Minibinder design against a Planctomycetia anti-sigma factor antagonist

The target was an anti-sigma factor antagonist from Planctomycetia, possibly a single domain of it.

Target sequence: MSSYQHFEVSESGDVSIVNFKSDRIMEADMIDELGGELIQLADTDTSKVLLDFSNIAFLSSAALSRLIVMHKHCLANTVSLKLSGMTSDIEKVFTVTRLNTLFDIHAEQAGALASF

Starting binder sequence: GMTKEEIFEEFKELVEEIPGSFGRFLRRMFMSEVSEKMKYYRDNGEDPDDEELNDYVDTIKDLKDAIREYLEEQQ

Here is the predicted structure of the unmutated complex.
Amino acid sequence: MSSYQHFEVSESGDVSIVNFKSDRIMEADMIDELGGELIQLADTDTSKVLLDFSNIAFLSSAALSRLIVMHKHCLANTVSLKLSGMTSDIEKVFTVTRLNTLFDIHAEQAGALASF
Amino acid sequence: GMTKEEIFEEFKELVEEIPGSFGRFLRRMFMSEVSEKMKYYRDNGEDPDDEELNDYVDTIKDLKDAIREYLEEQQ
């Protein structure tokens, strides 16, 4: 069982669900470590990853950049990546920045899980 | 194309002009880090092997273009 510093992983069927431990993703060293841990998860034998943002009140722009890197990595390695549970402020950022066309974003975890 | 400095400057100008609580949220999300990366770039110059900075700049360029398009659609 892998141990991650910045999130916990639970399983629903064959989906690996990422639950972030912090309500904010903004400190530079946290973002570096978190980015590496997400890549590490994507390099296991998982093929389906759901990032659950229900605990997240804020994310920095460096965190956005690392999510984009994660997305590209998942595509290259045939990992299906979905996001769920964003606050309305964060969701609007993704809409205005067109990141909602890059990421497969769902309002709730259950909907995301059903769509895999 | 645009230099890294031009990308950062245009992005800052764009986000500073967005009104209301959403504008405040965007500025909280971006401005400190964009300013920090601009300063880092000015102090250290071009380094094609600095993947972290290069990825961040590519992100900001794409976000700048998307936000500008969004604002034009609101008119």

All structures and binding effects here were model predictions, and experiments might show otherwise.

The first candidate carried L63->M in the binder's third helix, where leucine had packed against target T97 and L99. Predicted affinity stood above that of the starting binder, and this became the working design. Methionine kept both contacts and also reached target L64, suggesting that a longer, more flexible nonpolar side chain filled this hydrophobic patch better.

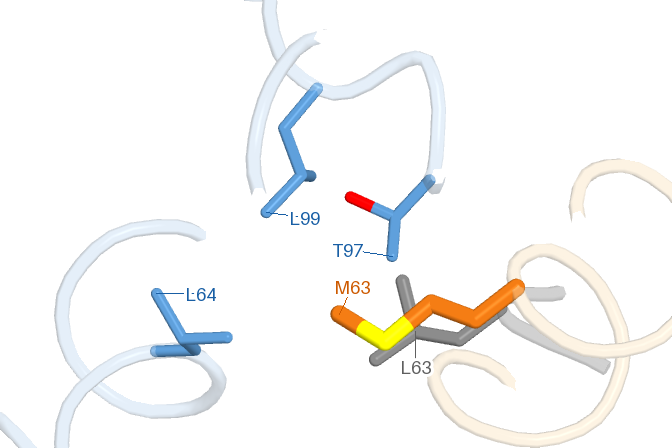
L63->M beside target L64, T97 and L99, with the old side chain gray, the new one orange and target residues blue. Here and below, any dashes link polar atoms that lie close in one sampled model; only those that persist from model to model count as bonds in the text.

Next came E33->K + E69->V. Binder E33, in the second helix, had hydrogen-bonded to target S61 and the A62 backbone, while E69, in the third, had formed a salt bridge with target R98. The result was likely a far poorer binder than the working design. No reliable complex emerged. Lysine cannot accept hydrogen bonds and valine cannot pair with arginine, so either loss could have been responsible.

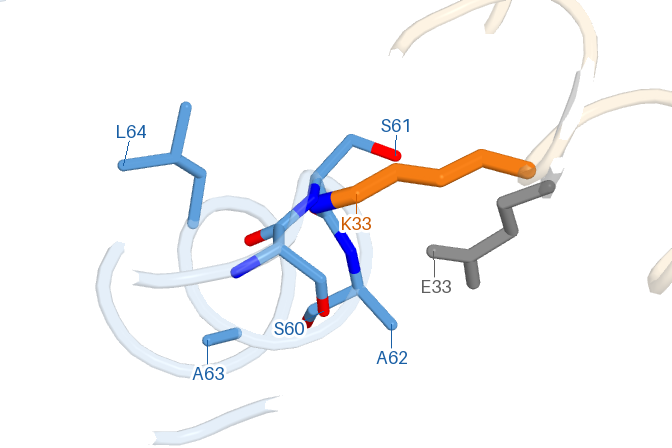
E33->K laid onto the earlier design's pose, near target residues S60 to L64.

L26->K + E33->A + M63->I altered the binder's hydrogen-bonding E33 and two nonpolar residues: L26, which had rested on target V93, and M63, on L64, T97 and L99. Modeling suggested that the binder lost much of its affinity, and its position on the target became uncertain. A charge beside valine, the loss of hydrogen bonds and a shorter, branched residue at 63 were all plausible causes.

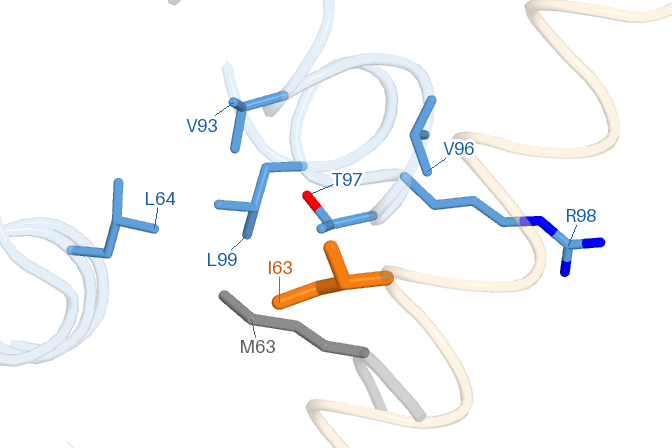
M63->I laid onto the earlier design's pose, near target L64, V93, T97 and L99.

In E33->Q + D55->E, the binder's E33 was replaced along with D55, a third-helix residue that had only grazed target S65 and V69. Once these substitutions were made, the predicted interaction was severely undermined. Q33 lay against target S60 without glutamate's hydrogen bonds, E55 found no stable partner, and binder M63 lost target L64. Glutamine's similar shape apparently did not preserve the polar anchor, though E55 may have contributed.

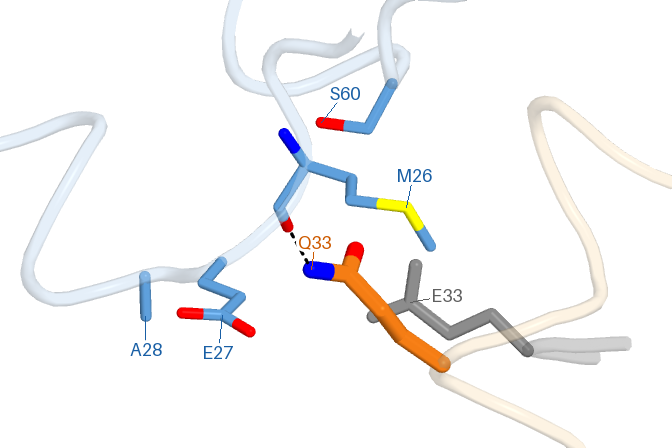
E33->Q near target M26, A28 and S60, with the old binder laid onto the new pose.

F25->Y + F30->Y added hydroxyls to two rings on the binder's second helix. F25 had packed on target F58, D89 and V93, and F30 on S61. Swapped into the working design, the pair sharply impaired predicted binding. Y25 kept its neighbors, reached target I90 and hydrogen-bonded to the L59 backbone, but Y30 had no lasting contact. Binder L26 also left target V93, and M29 left L59. Accommodating the hydroxyls may have disturbed more packing than the new bonds repaid.

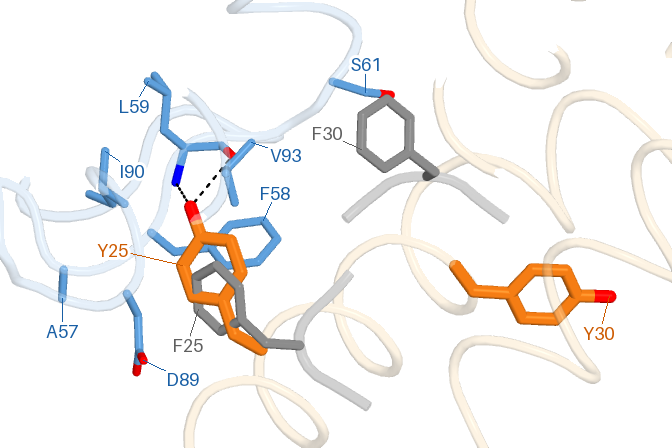
F25->Y + F30->Y among target F58, L59, S61, D89, I90 and V93.

D55->W + Y56->F changed neighbors on the binder's third helix. D55 had been marginal to the interface, whereas Y56 had packed on and hydrogen-bonded to target S61. Computed affinity fell far below that of the working design. Tryptophan reached target I68, K72 and L102, but F56, lacking the hydroxyl, merely brushed S65. Binder T59 lost target I68 and M63 lost L64, so the bulky indole may have gained its contacts by displacing the helix.

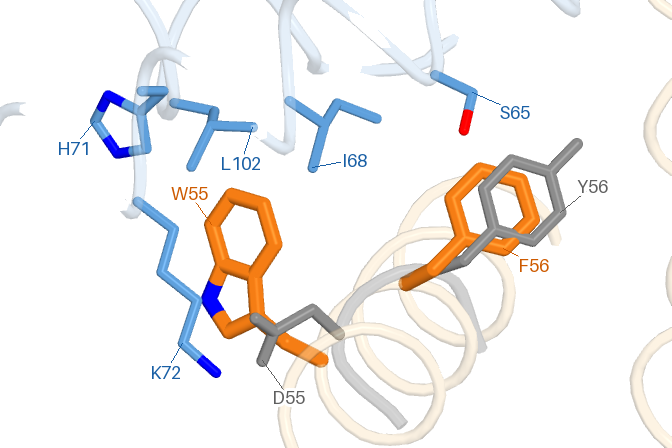
D55->W + Y56->F near target S65, I68, K72 and L102, with the old binder laid onto the new pose.

The next candidate was F22->M + R28->K + I67->Y. On the binder's second helix, F22 had covered target K92, V93 and V96, and R28 had lain on F58 near the like-charged R24. On the third, I67 had touched target T97. This was probably a much weaker binder, and the model could not place it with confidence. Losing the flat ring at 22 or crowding T97 with tyrosine seemed likelier causes than the conservative change at 28.

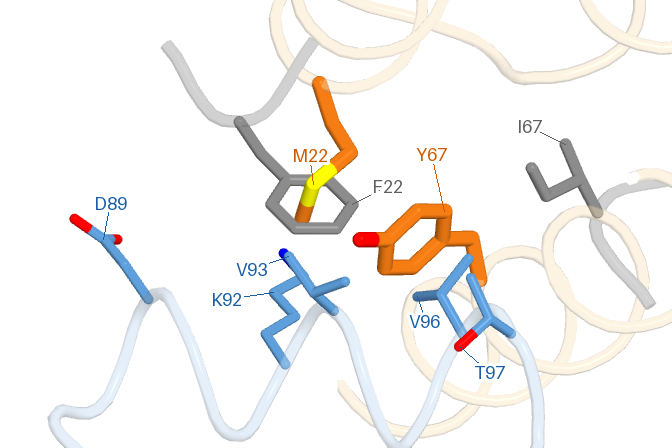
F22->M and I67->Y laid onto the earlier design's pose, near target K92, V93, V96 and T97.

F25->D + E33->V + I67->Q replaced the binder's ring against target F58, D89 and V93, its hydrogen-bonding partner for S61 and A62, and its nonpolar contact with T97. Modeling pointed to a large loss of affinity and gave no dependable binding arrangement. Aspartate would have put a negative charge near target D89 and an otherwise nonpolar surface, although all three substitutions changed the polarity of a contact.

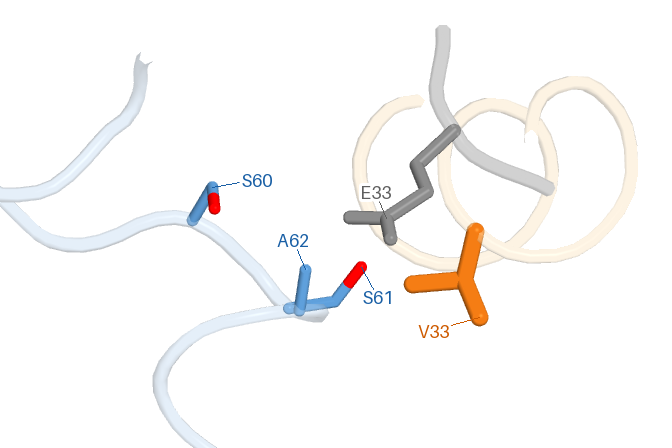
E33->V laid onto the earlier design's pose, beside target S60, S61 and A62.

R28->E + Y70->F reversed the binder's charge near target R24 and F58 and removed the hydroxyl from a third-helix ring resting on target V96. With both in place, the modeled interaction was greatly weakened. Yet E28 formed a salt bridge with R24 and stayed on F58, while F70 stayed on V96. Binder E33 lost its hydrogen bonds to target S61 and A62, but the contacts did not clearly explain so large a drop.

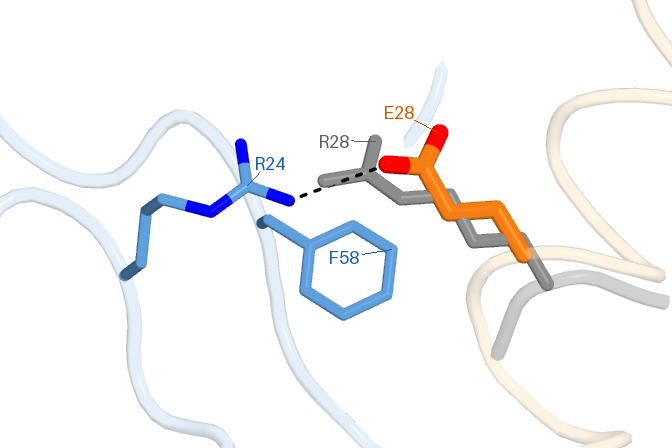
R28->E beside target R24 and F58.

A66->M + E69->D lay on the binder's third helix, where A66 had fitted against target T97 and R98, and E69 had paired with R98. Introduced into the working design, they badly impaired predicted binding. Methionine gained no partners beyond alanine's, and D69 scarcely reached R98. Aspartate was probably too short for the salt bridge, and the extra bulk at 66 may also have been a poor fit.

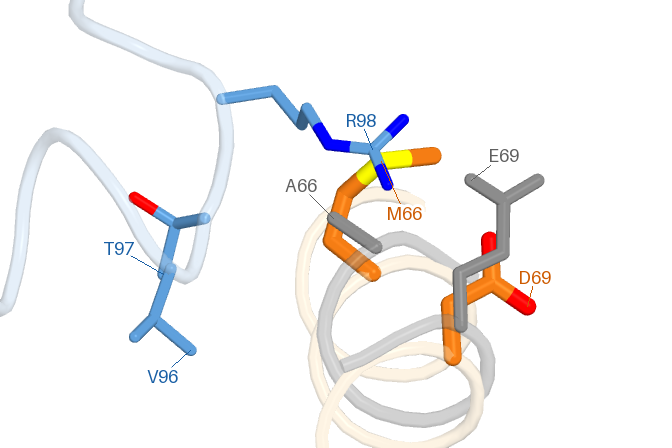
A66->M + E69->D near target V96, T97 and R98.

F22->Q was tested alone, replacing the binder ring that had lain across target K92, V93 and V96. Predicted affinity stood far below that of the working design, with no trustworthy complex. Because nothing else changed, this directly implicated position 22. A polar amide was presumably a poor cover for two valines and the nonpolar stem of a lysine.

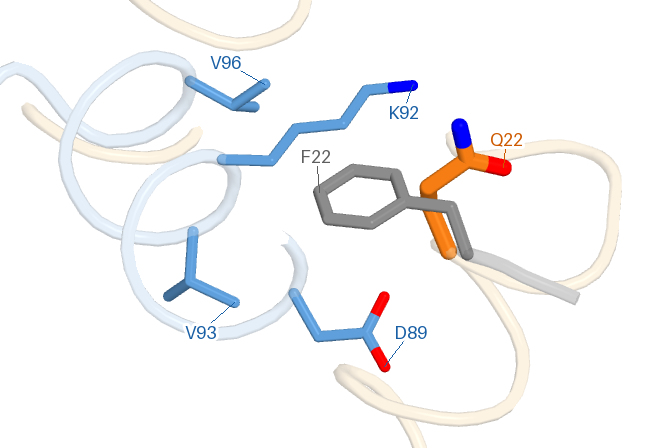
F22->Q laid onto the earlier design's pose, near target D89, K92, V93 and V96.

R28->N + M29->I + E33->F ran along the binder's second helix. R28 had touched target F58, and E33 had bonded to S61 and A62. Between them, M29 had nestled among target F58, L59, S60, L64 and V93, its backbone hydrogen-bonded to that of S61. The candidate was likely a far poorer binder, and its placement was unresolved. Branched isoleucine may have lacked methionine's reach, and phenylalanine offered no side-chain hydrogen bonds at 33.

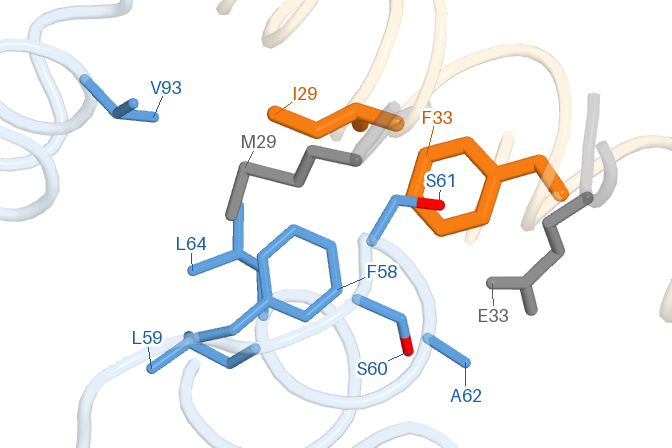
M29->I and E33->F laid onto the earlier design's pose, near target F58 to A62, L64 and V93.

T59->A + E69->R changed the binder's third-helix contact with target I68 and its salt bridge to R98. Modeling suggested a steep loss of affinity, leaving the bound arrangement in doubt. Arginine at 69 would have faced another arginine, turning attraction into repulsion, while alanine offered I68 less surface. Every candidate that replaced E69 fared badly, though none replaced it alone.

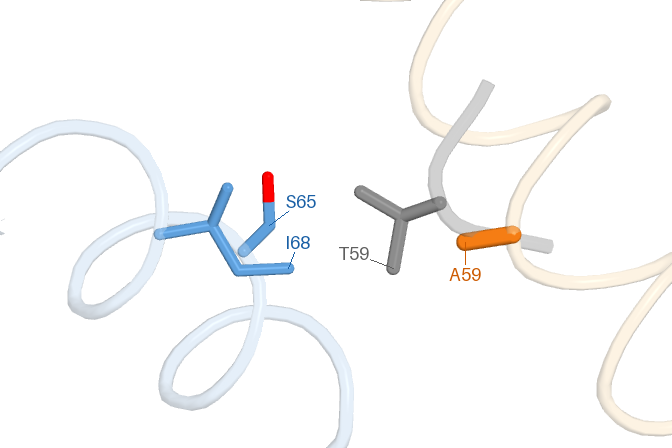
T59->A beside target S65 and I68.

F25->N + L26->Y + E33->M altered both F25 and L26, which had shared target V93, along with the binder's polar link to S61 and A62. Once they were made, the computed interaction was heavily undermined, and no convincing complex formed. Asparagine probably covered the nonpolar patch poorly, tyrosine may have been too large, and methionine could not reproduce glutamate's hydrogen bonds.

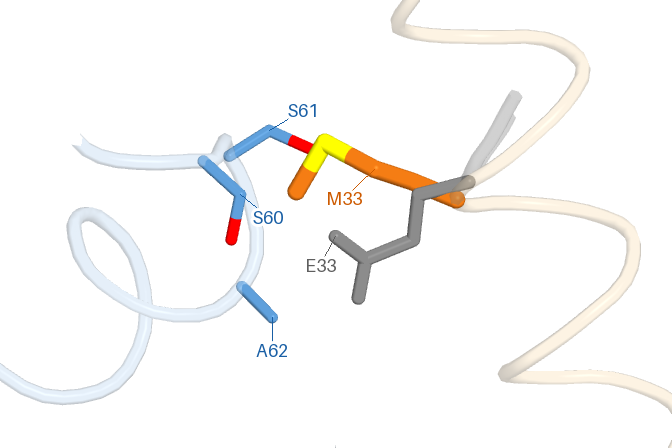
E33->M laid onto the earlier design's pose, beside target S60, S61 and A62.

M31->A + I67->L changed a second-helix binder residue with no stable target contact and the third-helix residue touching target T97. Swapped into the working design, the pair boosted predicted binding and was carried forward. A31 remained off the interface and L67 still touched T97. Elsewhere, binder F25 reached target I90 and E52 reached V69 while moving away from the like-charged D32, although E33 and Y56 lost hydrogen bonds. Alanine and leucine both favor helices, so subtly better seating was plausible, but neither substitution could be credited alone.

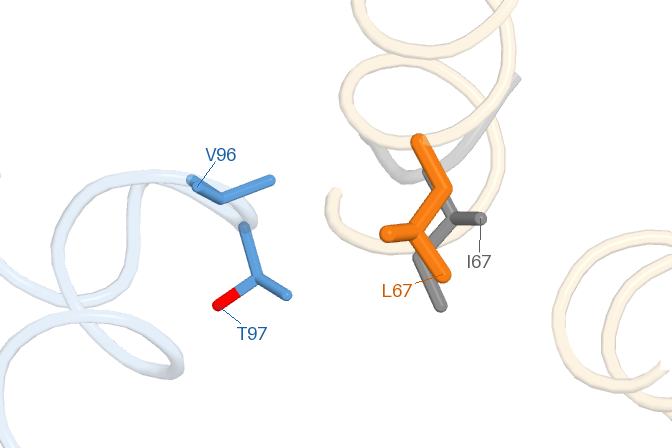
I67->L beside target V96 and T97.

E33->S + S35->E + E52->N was made on this new working design, in which binder E33 only packed against target S61 and S35 had no steady partner. E52, on the third helix, had paired with target R66 and touched V69. Predicted affinity rose above that of the working design, and all three were kept. S33 hydrogen-bonded to target S61 and the A62 backbone, N52 gave up R66 and V69 for a hydrogen bond to D32, and E35 stayed off the interface. A small hydroxyl appeared to restore the polar anchor, while a neutral amide could approach D32 without repulsion. Their separate contributions were unknown.

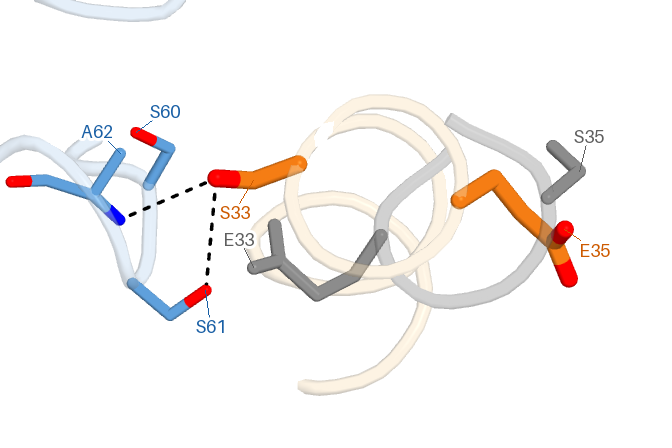
E33->S + S35->E with target S60, S61 and A62, and the old binder laid onto the new pose.

That candidate was the best overall, with a confidently modeled interface and far better predicted binding than the start. It carried M31->A + E33->S + S35->E + E52->N + L63->M + I67->L.

Final binder sequence: GMTKEEIFEEFKELVEEIPGSFGRFLRRMFASSVEEKMKYYRDNGEDPDDENLNDYVDTIKDMKDALREYLEEQQ

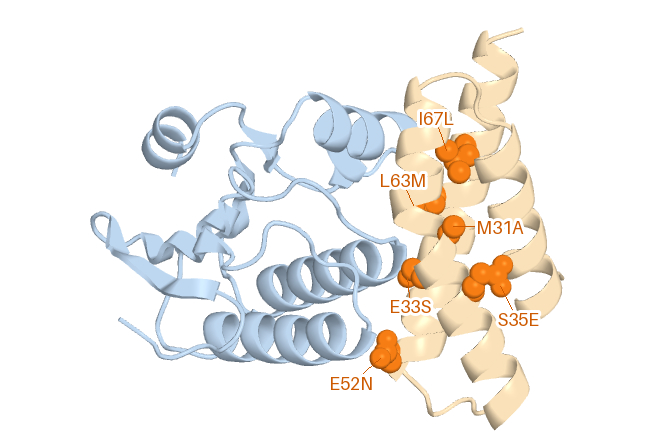
The final complex, with the target pale blue, the binder pale orange and side chains differing from the start as orange spheres.

Overall, the predictions favored a nonpolar center: binder F22 over target K92, V93 and V96, F25, L26 and M29 around V93 and the neighboring F58 and I90, F30 by S61 and L64, and methionine at 63 reaching L64 and T97. Only positions 22 and 63 were tested singly, so the other preferences were less certain. Around that center, the models favored serine or glutamate at binder position 33 for target S61 and A62, tyrosine at 56 for S61, threonine at 59 for S65 and I68, and a neutral amide at 52 for D32. Target R98 was best met by glutamates at 69 and 73, with a small alanine at 66. The predictions argued against polar replacements in the center, nonpolar or positive residues at 33, a shortened or reversed charge at 69, and added bulk at 55, 66 or 67. A new contact did not by itself improve predicted binding, particularly when established ones were lost.